Design review of a nanobody against Kandleria MIF

The target was macrophage migration inhibitory factor (MIF) from Kandleria, possibly a single domain of it: MPFLRFTTNRTLTLQQDRKLKEAAGKVISLFPGKSERALMMHIEDNQIMYYQGDEQDAMYVDCKIYRHANKEERQAFTEALMDKVEEITAIPKSNIYLTIQEFDEFGFNGKLNG

The starting nanobody, numbered sequentially along its chain, was: QVQLQESGGGLVQAGGSLRLSCAASGNILKNNRVGWYRQAPGKEREFVAGIFRGYTNEADSVKGRFTISRDNAKNTVYLQMNSLKPEDTAVYYCAAFTLKELEWYWGQGTQVTVSS

In silico complex, binder last:
Amino acid sequence: MPFLRFTTNRTLTLQQDRKLKEAAGKVISLFPGKSERALMMHIEDNQIMYYQGDEQDAMYVDCKIYRHANKEERQAFTEALMDKVEEITAIPKSNIYLTIQEFDEFGFNGKLNG
Amino acid sequence: QVQLQESGGGLVQAGGSLRLSCAASGNILKNNRVGWYRQAPGKEREFVAGIFRGYTNEADSVKGRFTISRDNAKNTVYLQMNSLKPEDTAVYYCAAFTLKELEWYWGQGTQVTVSS
């Protein structure tokens, strides 16, 4: 029950969208019990974004997960996903922000879980 | 060629214990996410327990009864299963998810049968 949102001011091609989907689906497995089968993701390209006061190419990744991962898992997830975003989009890692929110309660399959 | 080999499965009475072992070729278990998954007939494969860089996690259904551990000297990961219940009956798979390739590697599975 993870949710990932990718937000960028870059225009992404269909191939880049598919590669981000594929990469996210693999990397989410670094969280215990998570898999692509339970992953929901949203890609928002062509957004108005400023970084350091300029229209630099940028990417924000918002990660929301049910339950908690340990620090090493969150670190490995962050590093692997940032590497993939840079590889796929050419946005440098210095222009990528990623946040992780962990939830004790998460609604899925018609119920509040937790 | 990466290979994972499970052992230690078998038939056991409810309340009993088993220890599963997962031996790997090469050093695939080092620095990667390694875990145990199980699949009962007609059901989807489900997460049981995992170990990553010394941190362990167990699924809620087995927490307190199953413990994952690693023996670095033997390049082996273990699943200690205590207080076994009939609902634990399944094929148990060892799996590794590699950070470098972002790929899954699966063992062939070992049958665990818990009789009432």
């Amino acid at each position: 029950m993870p949710f990932l949102r990718f937000t960028t001011n870059r225009t992404l091609t269909l191939q880049q969208d598919r590669k981000l989907k594929e990469a996210a689906g693999k990397v989410i497995s670094l969280f215990p019990g998570k898999s692509e089968r339970a992953l929901m993701m949203h890609i928002e390209d062509n957004q108005i974004m400023y970084y350091q006061g300029d229209e630099q190419d940028a990417m924000y990744v918002d990660c929301k997960i049910y339950r908690h991962a340990n620090k090493e898992e969150r670190q490995a997830f962050t590093e692997a996903l940032m590497d993939k975003v840079e590889e796929i989009t050419a946005i440098p890692k210095s222009n990528i922000y990623l946040t992780i929110q962990e939830f004790d309660e998460f609604g899925f399959n018609g119920k509040l879980n937790g | 060629q990466v290979q994972l080999q499970e052992s230690g499965g078998g038939l056991v009475q409810a309340g009993g214990s088993l220890r599963l072992s997962c031996a790997a070729s090469g050093n695939i278990l080092k620095n990667n996410r390694v875990g145990w998954y199980r699949q009962a007939p007609g059901k989807e494969r489900e997460f049981v327990a995992g170990i990553f860089r010394g941190y362990t996690n167990e699924a809620d259904s087995v927490k307190g009864r199953f413990t994952i551990s690693r023996d670095n000297a033997k390049n082996t990961v273990y699943l200690q299963m205590n207080s076994l219940k009939p609902e634990d009956t399944a094929v148990y798979y060892c799996a590794a998810f590699t950070l470098k390739e972002l790929e899954w590697y699966w063992g062939q599975g070992t049958q665990v049968t818990v009789s009432s």

All structures and effects described here are model predictions, and none has been checked by experiment.

Step 1. Phe52Lys and Tyr55Arg, both in CDR2, were together predicted to be severely damaging. The binder's Phe52 had lain against target Glu72, Glu73 and Ala76, and its Tyr55 against Asn70 and Glu72. Positive charges might seem suited to this acidic patch, but the variant had no reliable pose, suggesting that charge could not replace the packing of the rings.

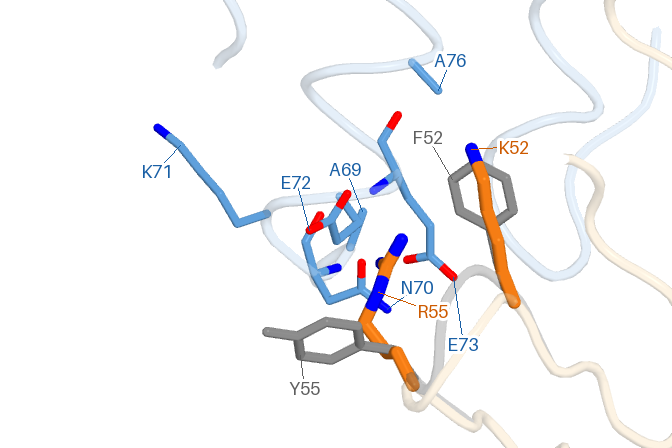
Phe52Lys and Tyr55Arg, overlaid on the earlier pose near target Asn70, Glu72, Glu73 and Ala76, with old side chains gray, new ones orange and target residues blue. Each close-up shows one of several predicted models, with close polar atoms joined by dashes; the description keeps to bonds found in a majority of the models.

Step 2. Arg33Glu in CDR1 and Arg53Ser in CDR2 were predicted to do heavy damage. The binder's Arg33 had formed a salt bridge with target Glu73, hydrogen-bonded to the Ser29 backbone and touched Leu30 and Pro32, while Arg53 had paired with target Glu72. No dependable pose remained. Losing these charge pairs and placing an acid near Glu73 were both plausible causes.

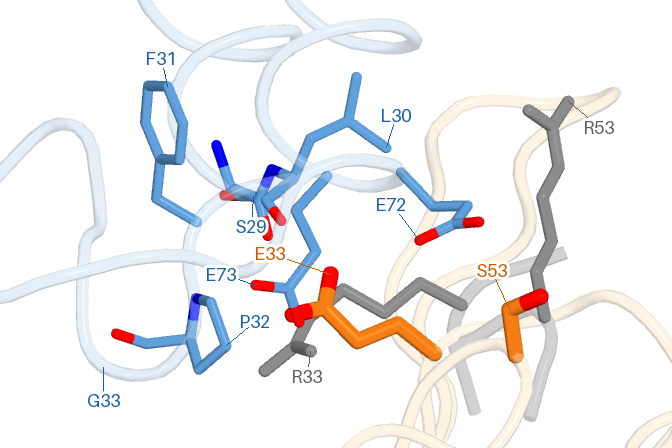
Arg33Glu and Arg53Ser, with target Ser29, Leu30, Pro32, Glu72 and Glu73.

Step 3. Phe52Leu with Glu103Asp in CDR3 was predicted to be tolerated, with little net change. The binder's Leu52 kept only target Glu72 of the ring's partners, and the shorter Asp103 scarcely reached target Lys26, with which Glu103 had formed a salt bridge. Some packing elsewhere also disappeared. The thinner contacts did not explain the unchanged outcome, and the starting design remained the running best.

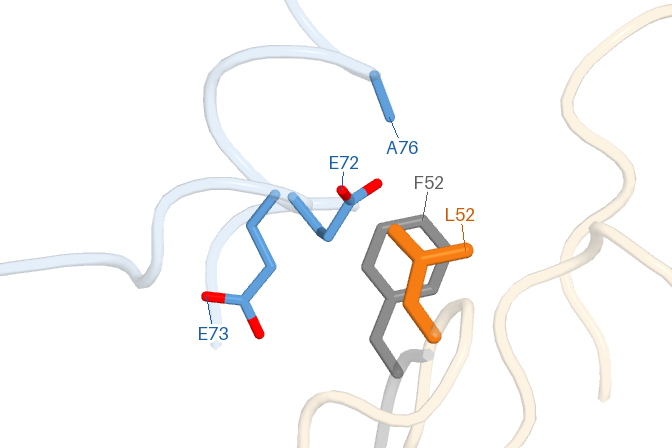
Phe52Leu, with target Glu72, Glu73 and Ala76.

Step 4. The prediction for Phe52Trp with Tyr55Gln was damaging. One mutation enlarged the ring facing target Glu72, Glu73 and Ala76, and the other removed the ring beside target Asn70 and Glu72. The variant could not be placed with confidence, so crowding at binder position 52 and lost packing at 55 both remained possible.

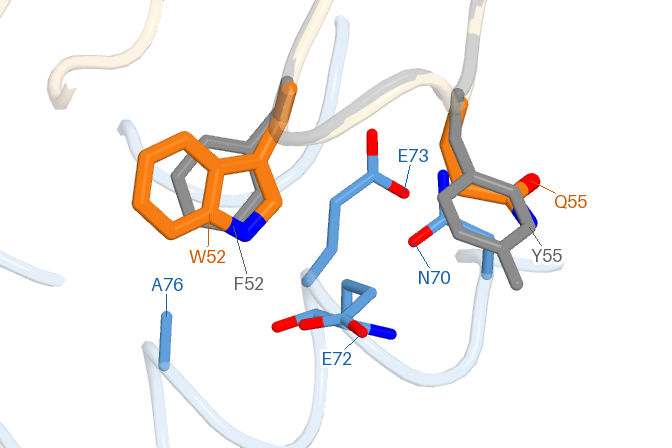
Phe52Trp and Tyr55Gln, overlaid on the earlier pose near target Asn70, Glu72, Glu73 and Ala76.

Step 5. Phe97Ile alone, in CDR3, was predicted to be highly damaging. The binder's Phe97 had rested on Lys26, Ser29 and Leu30 of a target helix, and isoleucine gave no settled pose. Since both side chains are hydrophobic, the site probably depended on the reach or flat shape of the ring.

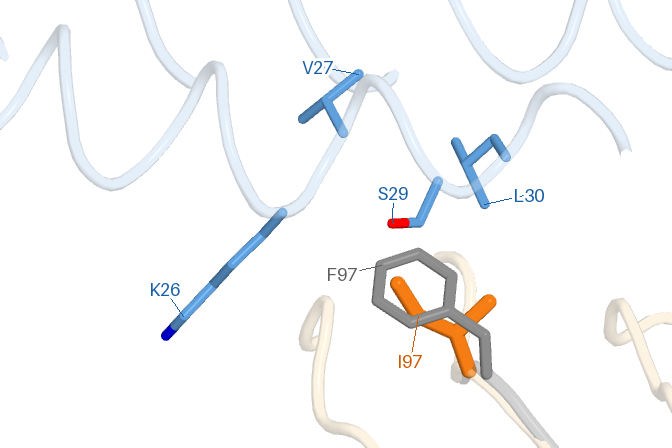
Phe97Ile, with target Lys26, Val27, Ser29 and Leu30.

Step 6. Combining Phe52Leu with Leu102Glu in CDR3 was predicted to be severely damaging. The binder's Leu102 had nestled against target Lys26, Val27 and Lys84, and the variant lacked a trustworthy pose. Leu52 had been tolerated in step 3, so suspicion fell on Glu102. Despite the neighboring lysines, this site probably favored nonpolar contact with the valine and the lysines' hydrocarbon stems.

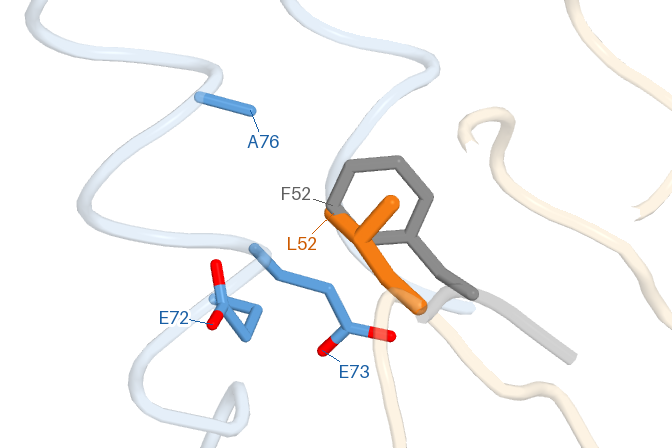
Phe52Leu, with target Glu72, Glu73 and Ala76.

Step 7. Heavy damage was predicted for Tyr55Leu with Phe97Val. Smaller aliphatic side chains replaced the binder's rings at target Asn70 and Glu72 and at target Lys26, Ser29 and Leu30, and no clear pose emerged. Valine resembles the isoleucine of step 5 and may have been enough to cause the loss, leaving the effect of Leu55 unknown.

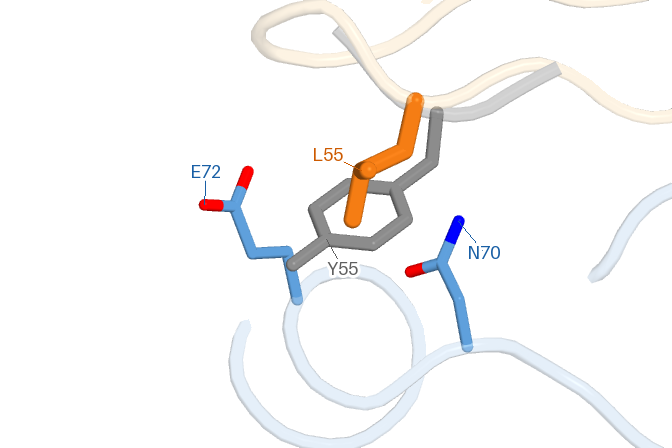
Tyr55Leu, with target Asn70 and Glu72.

Step 8. Phe97Tyr by itself was predicted to be very damaging. It added only a hydroxyl to the binder's ring on target Lys26, Ser29 and Leu30, yet the pose became uncertain. In the starting arrangement, the ring's tip may have lacked room or a hydrogen-bond partner for a polar group.

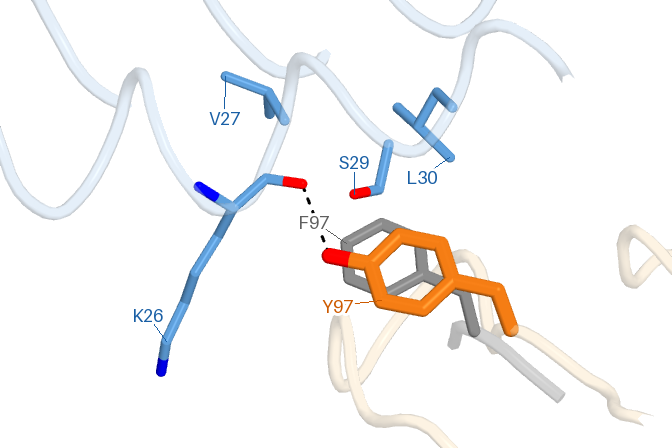
Phe97Tyr, with target Lys26, Val27, Ser29 and Leu30.

Step 9. Tyr55Trp and Phe97Lys were jointly predicted to be highly damaging. The first put a bulkier ring beside target Asn70 and Glu72, and the second put a positive charge near target Lys26 and Leu30. With no reliable pose, their effects could not be separated, although the sensitivity of binder position 97 made the lysine a likely contributor.

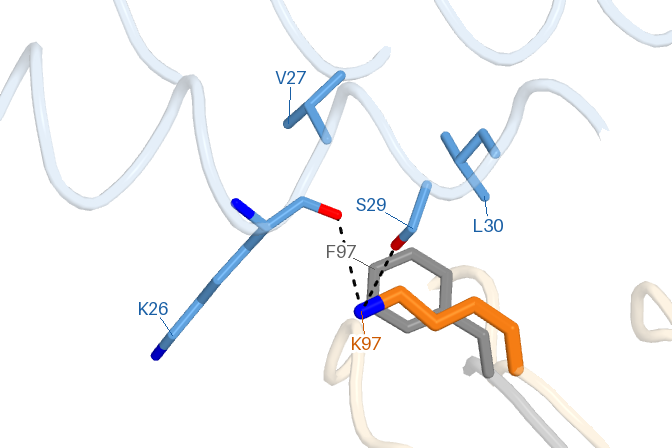
Phe97Lys, with target Lys26, Val27, Ser29 and Leu30.

Step 10. Arg33Tyr with Phe52His was predicted to be strongly advantageous and became the running best. The pose shifted. The binder's Tyr33 gave up the arginine's salt bridge and backbone hydrogen bond, instead packing against target Leu30, Glu72, Glu73 and Ala76. His52 lay on target Glu72, Gln75 and Ala76 and hydrogen-bonded to Glu79. Binder Arg53 gained a salt bridge to Glu79, Tyr55 reached target Lys71, and Leu99 now sat on target Glu79 and Ala80. Framework contacts from binder Glu44 and Phe47 to target Arg37 and Gly33 were lost. Broader coverage of the acidic helix plausibly explained the gain, but neither mutation could be credited separately.

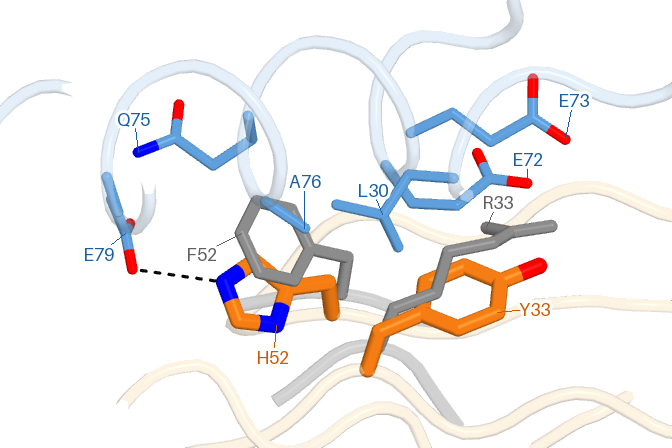
Arg33Tyr and Phe52His, with the old binder overlaid on the new pose near target Leu30, Glu72, Glu73, Gln75, Ala76 and Glu79.

Step 11. Phe97Tyr paired with Leu99Met in CDR3 was predicted to be damaging. The binder's Tyr97 kept its packing on target Leu30 and hydrogen-bonded to the Lys26 backbone. Met99 added target Ala76 to the leucine's partners, Glu79 and Ala80, while binder Arg53 stopped packing on Glu79. The extra contacts brought no benefit, perhaps because flexible methionine fitted less firmly than leucine.

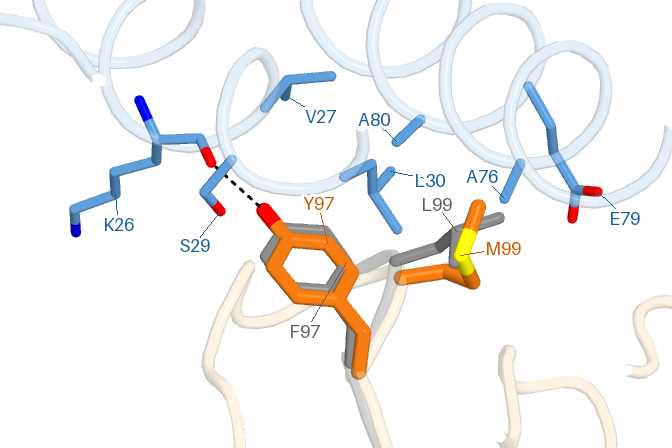
Phe97Tyr and Leu99Met, with target Lys26, Leu30, Ala76, Glu79 and Ala80.

Step 12. On its own, Phe97Tyr was now predicted to be tolerated, leaving the running best unchanged. The binder's tyrosine packed on target Leu30 and hydrogen-bonded to the backbone of Lys26 and Val27, though packing of binder Tyr33 on Ala76 and of Arg53 on Glu79 was lost. Compared with step 8, the shifted pose apparently accommodated the hydroxyl. This also implicated Met99, alone or with Tyr97, in the loss at step 11.

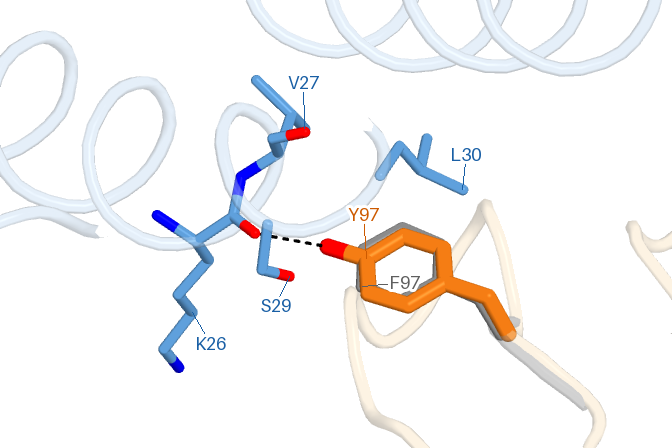
Phe97Tyr, with target Lys26, Val27, Ser29 and Leu30.

Step 13. Tyr55Ser with Leu99Phe was predicted to cause severe damage. The binder's Tyr55 had covered target Lys71, Glu72 and Gln75, whereas serine offered only a hydrogen bond to Gln75. Phe99 touched target Ala76 as well as Glu79 and Ala80, and binder Asn57 gained contact with Glu72. These additions did not compensate, and either the missing ring at 55 or the added bulk at 99 could have been responsible.

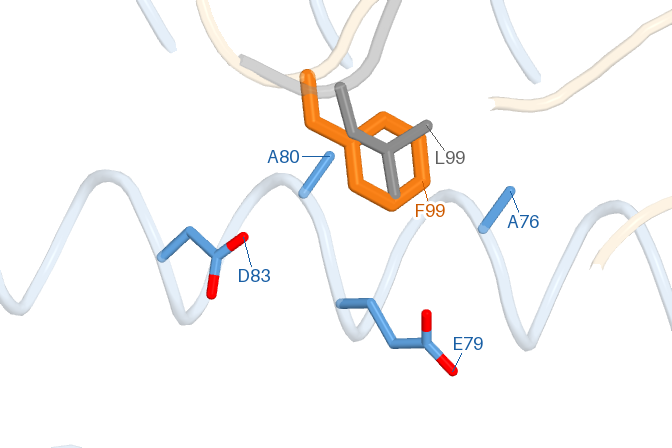
Leu99Phe, with target Ala76, Glu79, Ala80 and Asp83.

Step 14. For Thr56Ile in CDR2 with Leu102Val, the prediction was highly damaging. The binder's Thr56 had only grazed target Glu72, while Leu102 had been seated among target Ala23, Lys26, Val27 and Lys84. No convincing pose was found. Shortening the well-packed leucine seemed the likelier cause, though an effect of Ile56 on the loop could not be excluded.

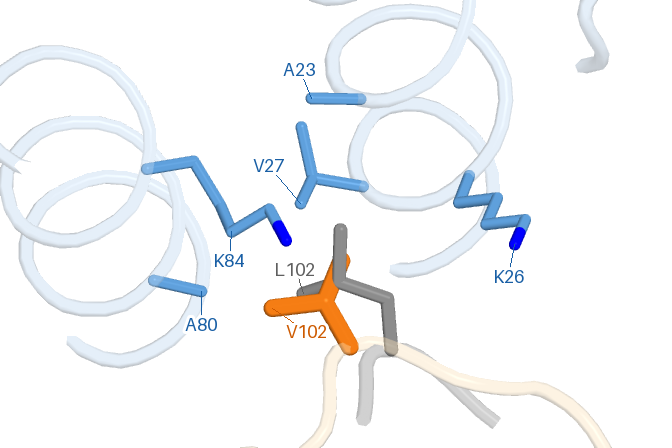
Leu102Val, with target Ala23, Lys26, Val27 and Lys84.

Step 15. The single CDR2 mutation Asn57Ser was predicted to be advantageous and was carried forward. The binder's asparagine had packed against and hydrogen-bonded to Asn70, in a target loop. Serine kept the packing but moved its hydrogen bond to target Glu72. A small hydroxyl donor next to a charged acceptor probably made the better match.

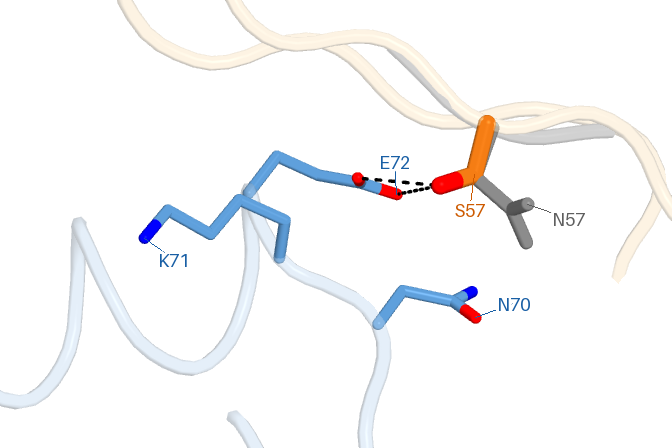
Asn57Ser, with target Asn70, Lys71 and Glu72.

Step 16. His52Phe with Gly54Glu, both in CDR2, was predicted to be advantageous, giving a new running best. The binder's restored Phe52 packed on the same target residues as histidine, Glu72, Gln75, Ala76 and Glu79, without the hydrogen bond to Glu79. Binder position 54 had no steady target contact before or after. A more hydrophobic ring or an altered loop conformation might have helped, but the contacts did not settle which.

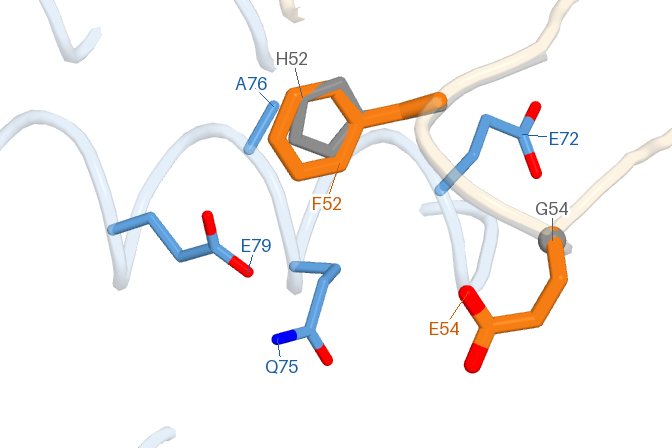
His52Phe and Gly54Glu, with target Glu72, Gln75, Ala76 and Glu79.

Step 17. Phe52Leu, made alone, was predicted to be damaging. The binder's leucine still touched target Glu72, Gln75 and Ala76 but fell short of Glu79, and binder Arg53 and Leu99 also lost their packing on that glutamate. New contacts from binder Phe47 to Asn70 and from Leu99 to Ala76 did not make up for it. The ring's reach appeared to matter more in this pose than in step 3.

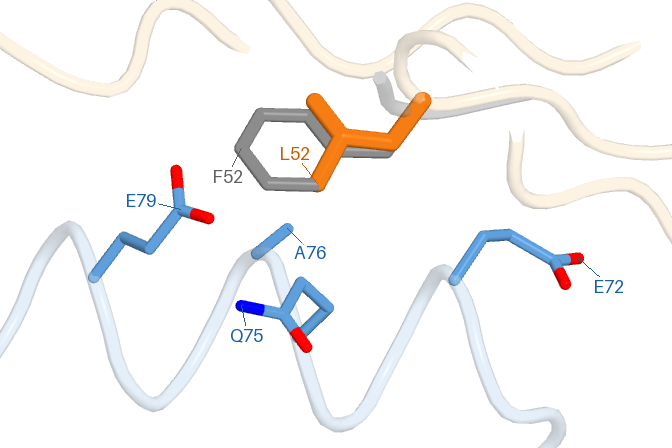
Phe52Leu, with target Glu72, Gln75, Ala76 and Glu79.

Step 18. Tyr33Leu together with Ser57Asn was predicted to be damaging. The binder's Leu33 retained the tyrosine's contacts with target Leu30, Glu72 and Glu73 and added Ala76. Asn57 hydrogen-bonded to target Asn70 again, giving up the bond to Glu72. Reversing step 15 might have accounted for the loss, so leucine was not shown to be unsuitable at 33.

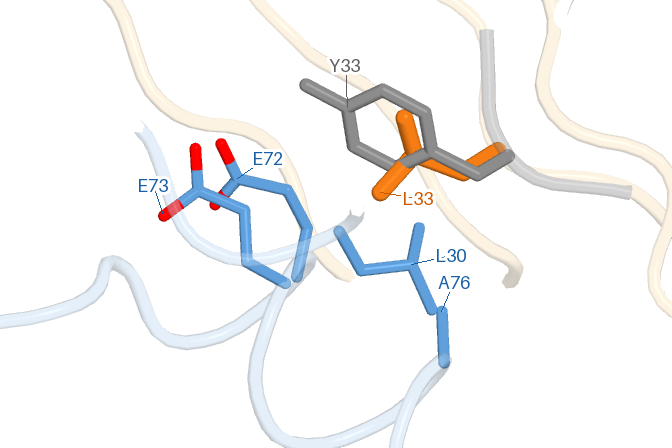
Tyr33Leu, with target Leu30, Glu72, Glu73 and Ala76.

Step 19. A severely damaging effect was predicted for Tyr33Glu with Leu99Tyr. The binder's Tyr33 had packed on target Leu30, Glu72 and Glu73, and Leu99 on Glu79 and Ala80. The variant had no dependable pose. Repulsion between Glu33 and the target's glutamates would fit step 2, while crowding at 99 would fit step 13.

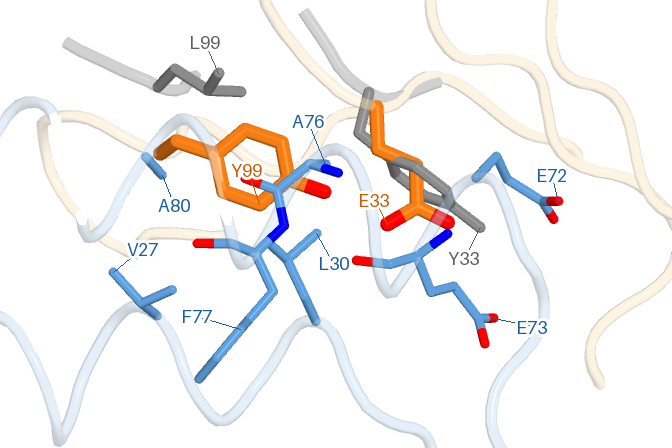
Leu99Tyr and Tyr33Glu, overlaid on the earlier pose near target Leu30, Glu72, Glu73, Ala76 and Ala80.

The best design overall came from step 16 and carried Arg33Tyr, Gly54Glu and Asn57Ser, with position 52 back to phenylalanine. It was predicted to be far better than the start, with a confidently modelled interface. Its sequence was: QVQLQESGGGLVQAGGSLRLSCAASGNILKNNYVGWYRQAPGKEREFVAGIFREYTSEADSVKGRFTISRDNAKNTVYLQMNSLKPEDTAVYYCAAFTLKELEWYWGQGTQVTVSS

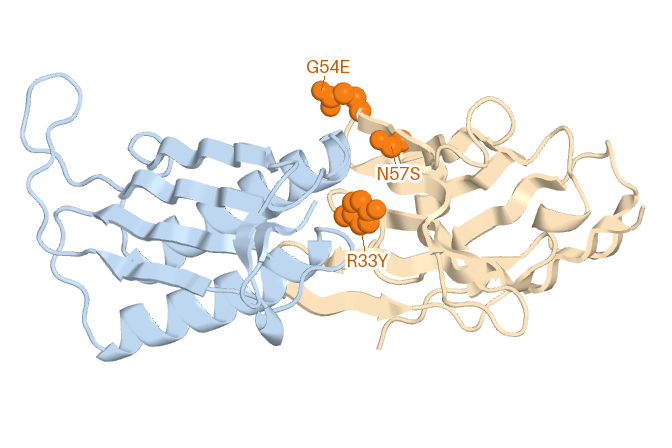
The final complex, with the target pale blue, the binder pale orange and side chains that differ from the start as orange spheres.

The predictions favored a binder spanning two helical patches of the target. On the acidic patch, from Lys71 to Ala80, they favored neutral packing residues: Tyr33 bridging Glu72 and Glu73 to Leu30, Phe52 reaching from Glu72 to Glu79, Tyr55 covering Lys71, Glu72 and Gln75, and Leu99 on Glu79 and Ala80. The binder's Arg53 supplied a salt bridge to Glu79, and a small serine at 57 hydrogen-bonded to Glu72.

On the patch from Ala23 to Leu30, the predictions favored an aromatic ring at binder position 97, with tyrosine tolerated only in the shifted pose, and leucine at 102 against Ala23, Lys26, Val27 and Lys84. The binder's Glu103 paired with target Lys26, Trp104 engaged Ser29 and Leu30, and the Lys100 backbone hydrogen-bonded to Lys84, although none of these was tested individually.

The clearest changes to avoid were isoleucine at binder position 97 and, in the final pose, leucine at 52. Paired mutations also argued, less firmly, against glutamate at 33 or 102, valine at 102, replacing Tyr55 and enlarging Leu99. Extra contacts or an opposite charge did not reliably help, and the predictions generally favored side chains whose shape matched the helix surface.